# Nanobody recognition of a PTS EIIA type-4 domain-containing protein

Target, from *Faecalibaculum rodentium*: MIRVVLTGHGTWASGAKAGLDMVAGERDCLQAVDFDGDTNSLTLRLKEVLDGTDPVFVFCDLAGGTPFQVAALTCRGRDNAWILAGASQPMLLEILPMLESGQDPADLMQTAMRAGHDGIRLLSLTGQK

Starting nanobody: QVQLQESGGGLVQPGGSLRLSCSASGSITSDFILGWYRQALGKQRELVANIFSGGDTIYIDSVKGRFTISRDNAKNMVYLQMNSLKPEDTAVYFCNALSLSVFIGRRSKDYWGQGTQVTVSS

Co-folded model of the target and the binder:
């Protein structure tokens, strides 16, 4: 079963999980790990959460940020871990129902990226046309 | 494409100090996680310290307060200052660079040096 881990700065990950739970219900495969500035603590928590042989998707707030780097360090050498930064609700809402579909995890991550892009909308309410 | 070479190992008495250096050939960018690992005879390689792209560091508990990792990206160098050395610090020490290739979905590339021996004995 594919596991999904959210990690990011401050309460980004736990806030994102709370929002996903509200919109789509709680899922046992979805965990959040917040980064409060203590990198050793984050590293220990991510090692614990990411331990195991199941495929894992890690969604991070910012590319190159400490949560992203710790996730990469923790997952190095695994051929069944994917790390995506710039994560958004549309990405997760799209792929969470698909985790048991039997689709290739790499294809699911491409689907997540497309959903994230398509979920960025600008509505102009001033003098348009 | 990164080649790493450690230096600075040797024999030292308990309580002594050593500074390990690791020079990189090829390009080390700010997008590397750098680290020192060690392997004692008959044991698995273990983390000693990492220094992250933004300068954050982590250490295993047994070296915390005694060892300091640092990096000089302009000189393509990473260092490990080891103070208050103990016999249990005896090991081959390896420099490591983990590339965080910046483009989406890419797996990180992992580079290792050949190792330098540190022996702490009276």
């Amino acid at each position: 079963m594919i596991r999904v881990v959210l990690t990011g700065h401050g309460t980004w990950a736990s806030g994102a999980k709370a929002g996903l739970d509200m919109v789509a219900g709680e899922r046992d495969c979805l965990q959040a790990v917040d980064f409060d500035g203590d990198t050793n603590s984050l590293t220990l928590r991510l090692k614990e959460v990411l331990d195991g042989t199941d495929p894992v998707f890690v969604f991070c707030d910012l590319a190159g940020g400490t949560p992203f780097q710790v996730a990469a360090l923790t997952c190095r050498g695994r051929d069944n871990a994917w790390i995506l930064a710039g994560a958004s609700q549309p990405m997760l809402l799209e792929i969470l129902p698909m985790l048991e579909s039997g689709q290739d995890p790499a294809d699911l991550m491409q689907t997540a990226m497309r959903a994230g892009h398509d979920g960025i909308r600008l509505l102009s309410l001033t003098g348009q046309k | 494409q990164v080649q790493l070479q450690e230096s600075g190992g040797g024999l030292v008495q308990p309580g002594g100090s050593l500074r390990l250096s690791c020079s990189a050939s090829g390009s080390i960018t700010s997008d590397f996680i750098l680290g020192w690992y060690r392997q004692a005879l008959g044991k698995q390689r273990e983390l000693v310290a990492n220094i992250f792209s933004g300068g954050d560091t982590i250490y295993i508990d047994s070296v915390k307060g005694r060892f300091t990792i640092s990096r000089d990206n302009a000189k393509n160098m990473v260092y490990l200052q080891m103070n208050s050395l103990k016999p249990e610090d005896t090991a081959v020490y390896f420099c490591n660079a983990l590339s965080l290739s910046v483009f989406i979905g890419r797996r990180s590339k992992d580079y290792w040096g050949q190792g330098t021996q540190v022996t702490v004995s009276s």

The site is largely helical. Target Thr39 and Asn40 meet the binder's CDR2 loop, target Gln69 and Leu73 support several hydrophobic side chains, and target Arg76 engages binder Tyr37, Asn96 and Asp110. Numbering is sequential along each chain, without an antibody scheme.

All structures and binding outcomes here are computed, and none has been tested experimentally.

## Trial 1: I33Q and L100Y

Binder Ile33 in CDR1 and Leu100 in CDR3 both rest against target Gln69. With these replacements, the binder is predicted to bind much as before. Gln33 keeps that contact and adds a hydrogen bond to the Gln69 backbone, while Tyr100 shifts to target Gly64 and Phe68. The starting design remains the baseline, on which each trial builds until one improves it.

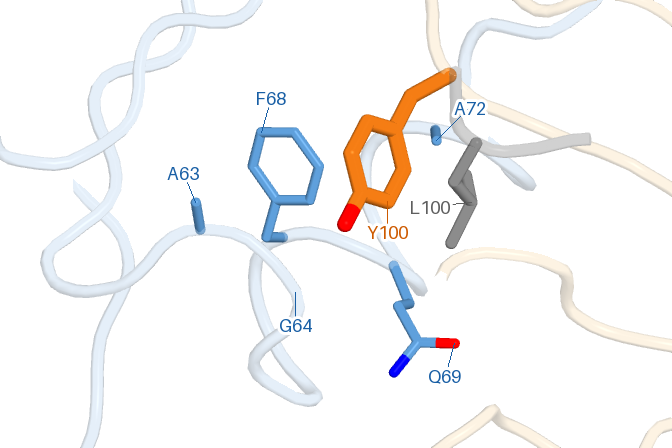
L100Y near target Gly64, Phe68 and Gln69, with the old side chain gray, the new one orange and target residues blue. Each close-up shows one of several predicted models, with close polar atoms joined by dashes; a bond that most other predictions lack is treated as absent in the text.

## Trial 2: F52Y, D56Y and I104M

In CDR2, Phe52 touches target Thr39, Gln69, Val70 and Leu73, and Asp56 hydrogen-bonds to target Thr39 and Thr66. CDR3's Ile104 has no steady contact. The predicted effect is a large reduction in binding. No reliable pose emerges, but crowding by the tyrosines or loss of the aspartate's bonds could be responsible.

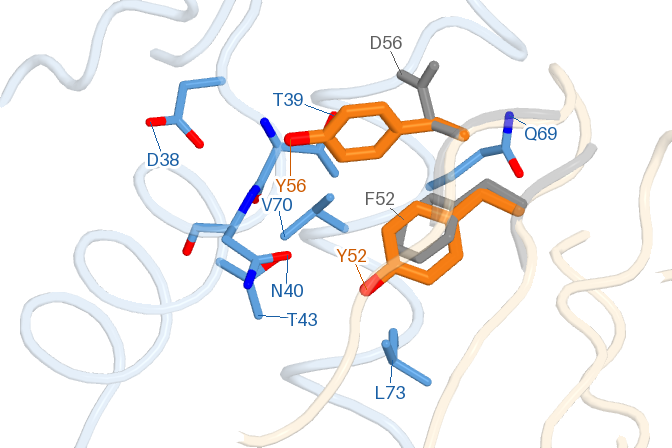
F52Y and D56Y laid onto the baseline pose, near target Thr39, Gln69 and Leu73.

## Trial 3: I58Y, R107M and D110R

CDR2's Ile58 lies against target Thr39, Asn40 and Thr43. In CDR3, Arg107 grazes target Arg78, and Asp110 forms a salt bridge with target Arg76. The variant loses much of its computed affinity. Its pose is uncertain, though the charge reversal at binder position 110 would plausibly repel Arg76.

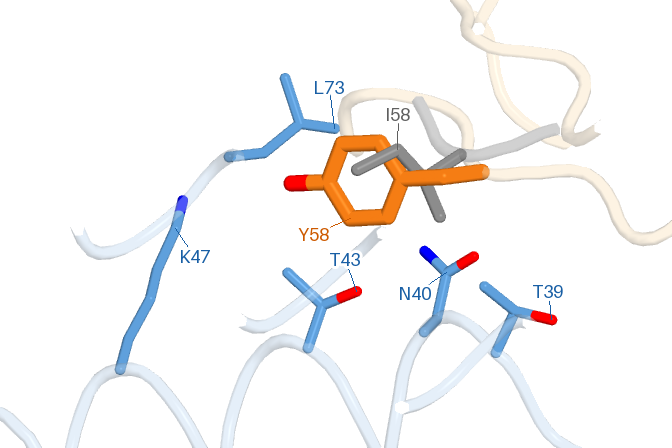
I58Y beside target Thr39, Asn40 and Thr43.

## Trial 4: D56N, L98W and R107S

Binder Asp56 bonds to the target's threonines, CDR3's Leu98 contacts target Leu73 and Arg76, and binder Arg107 is peripheral. Set against the baseline, the variant's modelled binding is inferior. It cannot be placed confidently, so the lost carboxylate and tryptophan's bulk are only candidate causes.

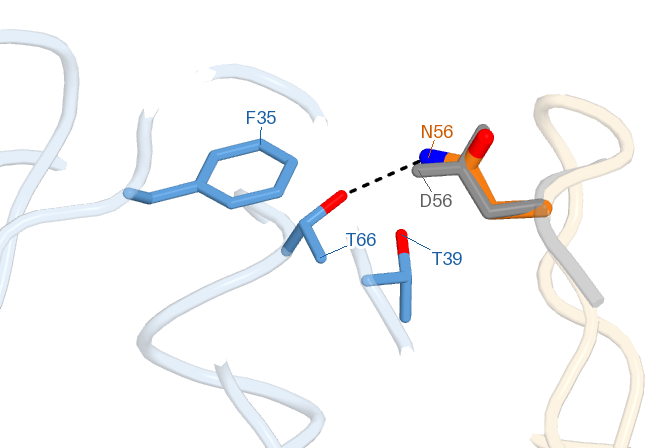
D56N with target Phe35, Thr39 and Thr66.

## Trial 5: I58R and S108E

Binder Ile58 covers the patch around target Thr39, while CDR3's Ser108 has no stable partner. The pair is predicted to be unfavorable for binding. Glu108 reaches target Arg76 and the Gly77 backbone. Arg58 still touches target Asn40 but sits near target Lys47, suggesting repulsion. Binder Asn50 also loses target Leu73, and binder Asp56 its bond to Thr39.

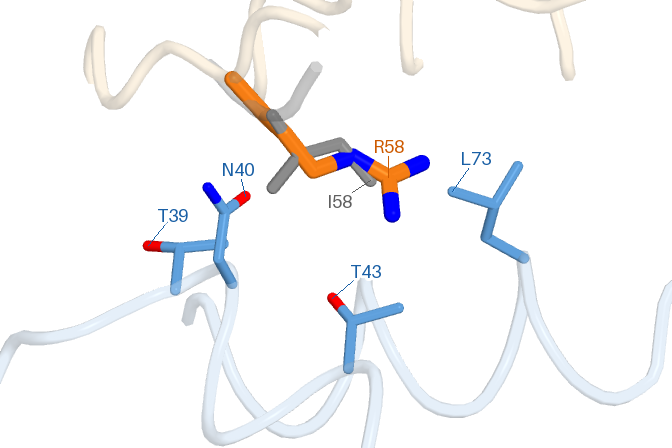
I58R near target Thr39, Asn40 and Thr43.

## Trial 6: F52V, D56M and R107F

Binder Phe52 and Asp56 meet at target Thr39, while binder Arg107 skims the edge of the site. With these replacements, the binder is expected to bind far less avidly. There is no dependable pose, but valine offers less packing surface, and methionine cannot reproduce aspartate's hydrogen bonds.

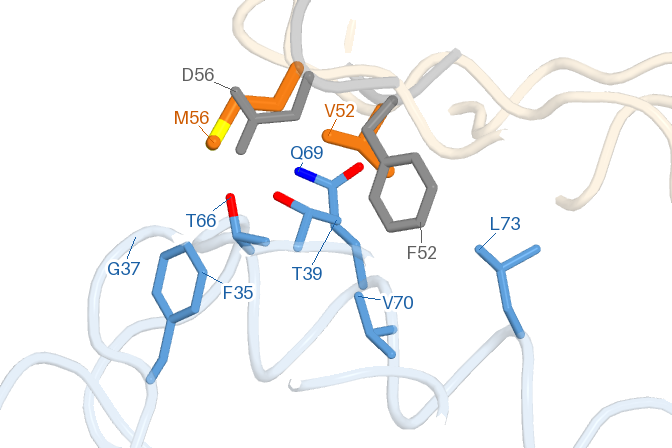
F52V and D56M with target Thr39, Thr66 and Gln69.

## Trial 7: G54P, Y59P and L100V

In CDR2, Gly54 brushes target Gln69 and the Tyr59 backbone hydrogen-bonds to target Asn40. Binder Leu100 rests on Gln69. Together, the replacements sharply reduce predicted binding. The pose is unresolved. Proline restricts the backbone and lacks an amide hydrogen, so CDR2 may be distorted.

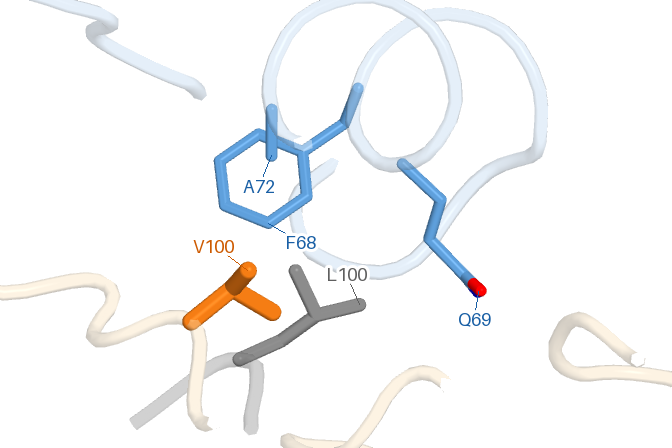
L100V beside target Phe68, Gln69 and Ala72.

## Trial 8: D31I and F52L

CDR1's Asp31 has no steady contact, whereas binder Phe52 spans target Thr39, Gln69, Val70 and Leu73. The variant gains predicted affinity and becomes the baseline. Ile31 now meets target Gln69, and Leu52 settles against target Thr66 and Gln69, although binder Ile58 leaves target Asn40. Aliphatic packing around Gln69 may explain the gain, but neither replacement can be credited alone.

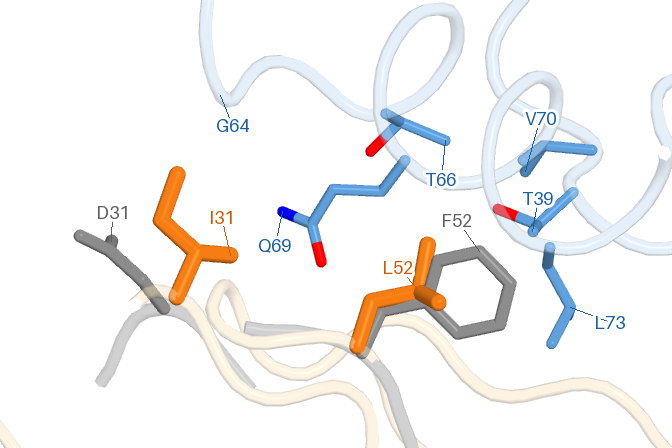
F52L and D31I around target Thr66 and Gln69.

## Trial 9: L100P and D110W

Binder Leu100 now contacts target Phe68, Gln69 and Ala72, and binder Asp110 still pairs with target Arg76. Compared with the new baseline, computed binding is far inferior. No trustworthy pose results. Tryptophan cannot form the salt bridge, and proline may reshape CDR3.

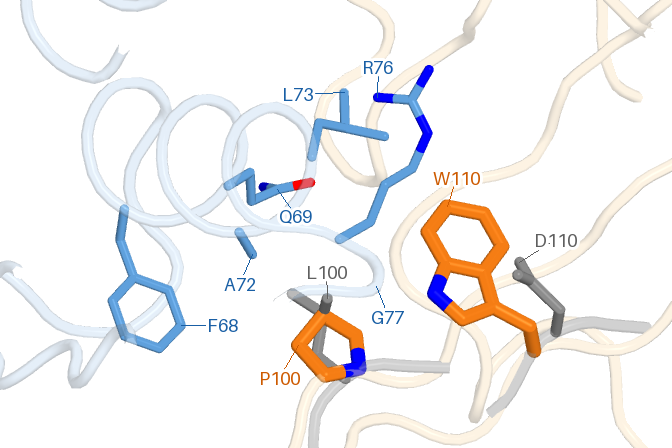
L100P and D110W near target Phe68, Ala72 and Arg76.

## Trial 10: T57S, G105L and D110Y

CDR2's Thr57 lightly touches target Thr39 and Asn40, CDR3's Gly105 has no steady partner, and binder Asp110 bridges to target Arg76. The modelled effect is strongly unfavorable. Ser57 and Leu105 make little contact, and Tyr110 lies against Arg76 without complementing its charge. Binder Leu98 loses Arg76, while binder Arg106 gains target Trp82. The missing salt bridge is the likeliest cause.

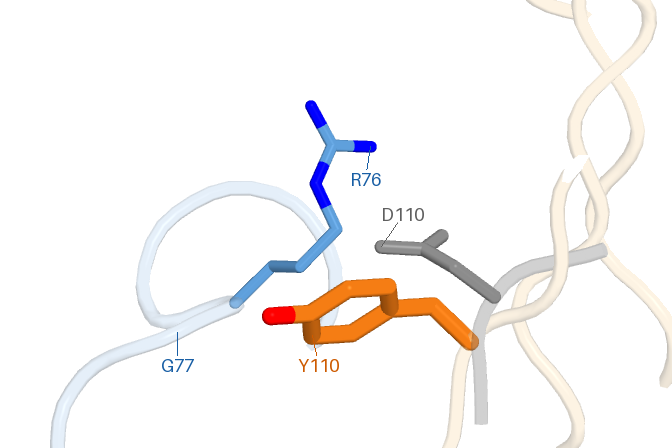
D110Y beside target Arg76 and Gly77.

## Trial 11: D56L and L98S

Binder Asp56 bonds to target Thr39 and Thr66, and binder Leu98 leans on target Leu73 and Arg76. With this pair, the binder is predicted to hold the target much more weakly. Its placement is uncertain, but the chemistry suggests a mismatch: a nonpolar group replaces a hydrogen-bond acceptor, and a small polar one replaces hydrophobic bulk.

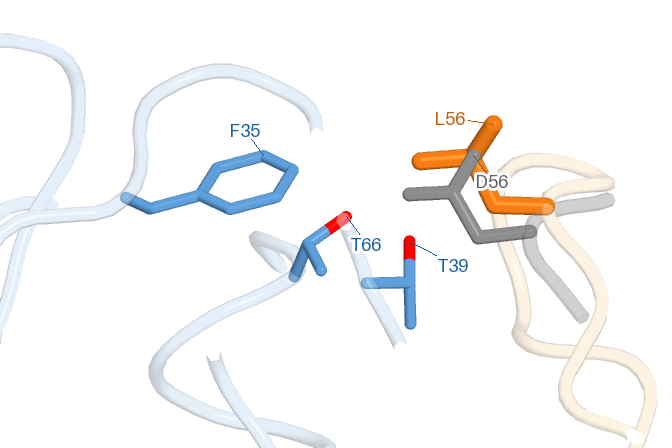
D56L with target Phe35, Thr39 and Thr66.

## Trial 12: D56G, T57K and I58T

These CDR2 neighbors all meet target Thr39: Asp56 by hydrogen bonding, Thr57 marginally and Ile58 by packing. The replacements reduce computed binding. Lys57 stays marginal, Thr58 contacts target Thr39 and Asn40, and binder Leu98 loses target Arg76. Gly56 gives up the side-chain hydrogen bonds, which probably contributes.

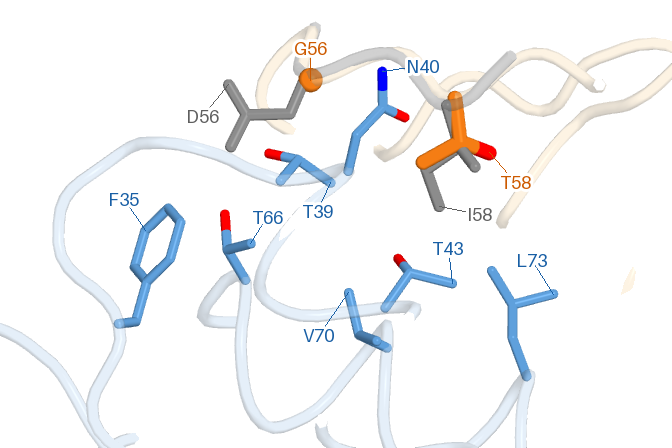
I58T and D56G near target Thr39, Asn40 and Thr66.

## Trial 13: T57H and I104L

Binder Thr57 skims target Thr39 and Asn40, and binder Ile104 just reaches target Met113. The variant roughly keeps its predicted affinity, and the baseline stands. His57 remains peripheral and Leu104 has no steady contact, so little seems to be at stake.

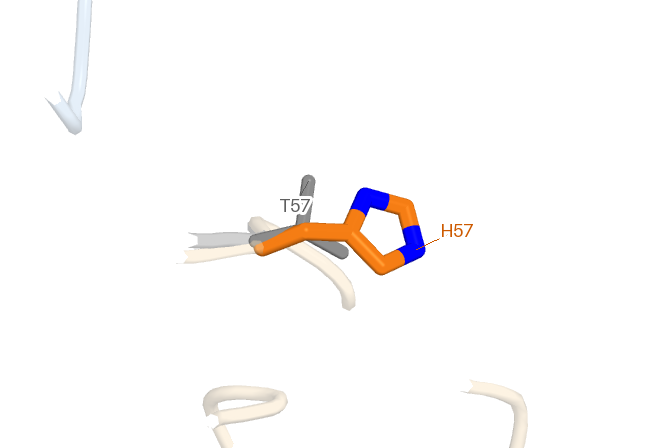
T57H, with no target residue close enough to draw.

## Trial 14: T29S and F32N

Neither Thr29 nor Phe32, both in CDR1, steadily touches the target. Against the baseline, modelled binding is superior, and both replacements are carried forward. Ser29 remains out of contact, Asn32 grazes target Gln69, and binder Ile31 gains target Gly64. These small changes do not clearly explain the gain, though the loop may sit better.

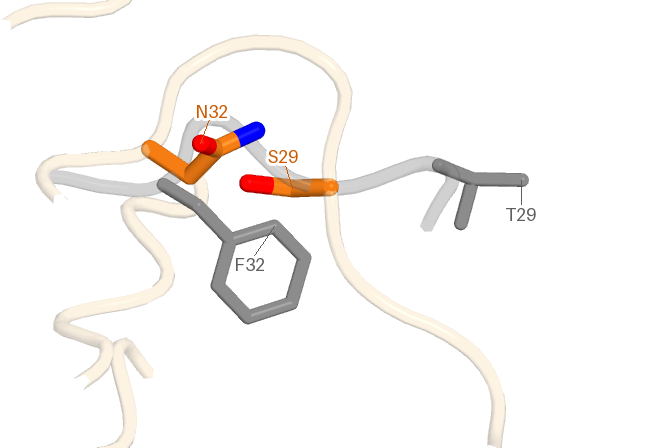
F32N and T29S, with no target residue within drawing range.

## Trial 15: L52G and L100Y

Binder Leu52 contacts target Thr66 and Gln69, and binder Leu100 covers target Phe68, Gln69 and Ala72. The predicted effect is highly unfavorable. The binder adopts a different pose, with Tyr100 on target Ile83 and Gly52 scarcely reaching target Gly64 and Gln69. Since Tyr100 is tolerated in trial 1, albeit in another background, suspicion falls on the loss of Leu52's side chain.

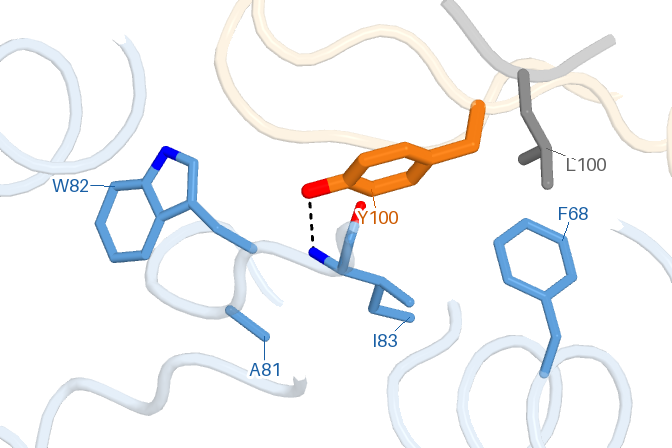
L100Y near target Phe68, Trp82 and Ile83, with the baseline binder laid onto the variant's pose.

## Trial 16: L98I and L100R

In this baseline, binder Leu98 rests on target Leu73, and binder Leu100 on the patch around target Phe68. With these replacements, binding is expected to be far weaker. Ile98 moves to target Arg76, Arg100 finds no steady partner, and binder Ile31 loses target Gly64 and Gln69. A charged side chain probably suits the largely nonpolar patch poorly.

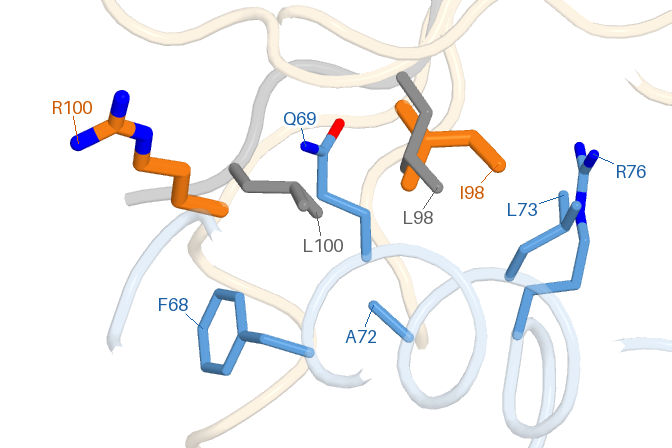
L100R and L98I with target Phe68, Leu73 and Arg76.

## Trial 17: I28L, L98F and S108P

Binder Leu98 touches target Leu73, while CDR1's Ile28 and CDR3's Ser108 lack steady contacts. The variant gains computed affinity and becomes the baseline. Phe98 spans target Ala72, Leu73 and Arg76, and binder Ile104 settles against target Met113. The ring's broader coverage is a plausible cause, although Leu28 and Pro108, still out of contact, could act through loop shape.

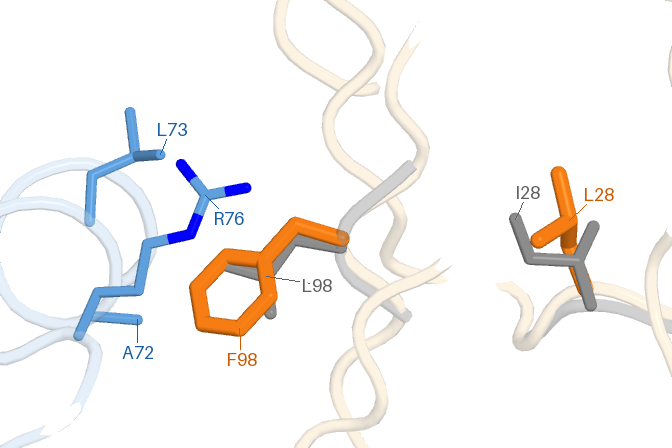
L98F and I28L, with target Ala72, Leu73 and Arg76.

## What the target favors

The best design overall: QVQLQESGGGLVQPGGSLRLSCSASGSLSSINILGWYRQALGKQRELVANILSGGDTIYIDSVKGRFTISRDNAKNMVYLQMNSLKPEDTAVYFCNAFSLSVFIGRRPKDYWGQGTQVTVSS

It carries I28L, T29S, D31I, F32N, F52L, L98F and S108P. Its interface is confidently modelled, and its predicted binding is far better than the starting design's.

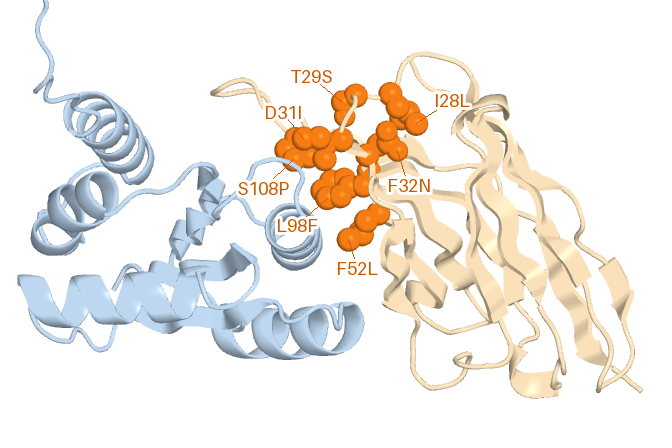
The whole complex, with the target pale blue, the binder pale orange and replaced side chains as orange spheres.

The predictions favor a hydrophobic center flanked by polar anchors. Aliphatic side chains at binder positions 31, 33, 52 and 100 surround target Gln69, and phenylalanine at binder position 98 covers target Ala72, Leu73 and Arg76. On one flank, binder Asp56 bonds to target Thr39 and Thr66, supported by binder Ile58 and the Tyr59 backbone. On the other, binder Asp110 pairs with target Arg76, which also hydrogen-bonds to binder Tyr37 and Asn96.

Every variant that replaces either aspartate is predicted to bind worse. So are those with glycine, valine or tyrosine at binder position 52, serine, isoleucine or tryptophan at 98, arginine at 58 or 100, or proline at 54, 59 or 100. Because the replacements come in groups, these preferences remain inferences. Overall, the predictions favor keeping the polar anchors and refining the nonpolar fit between them.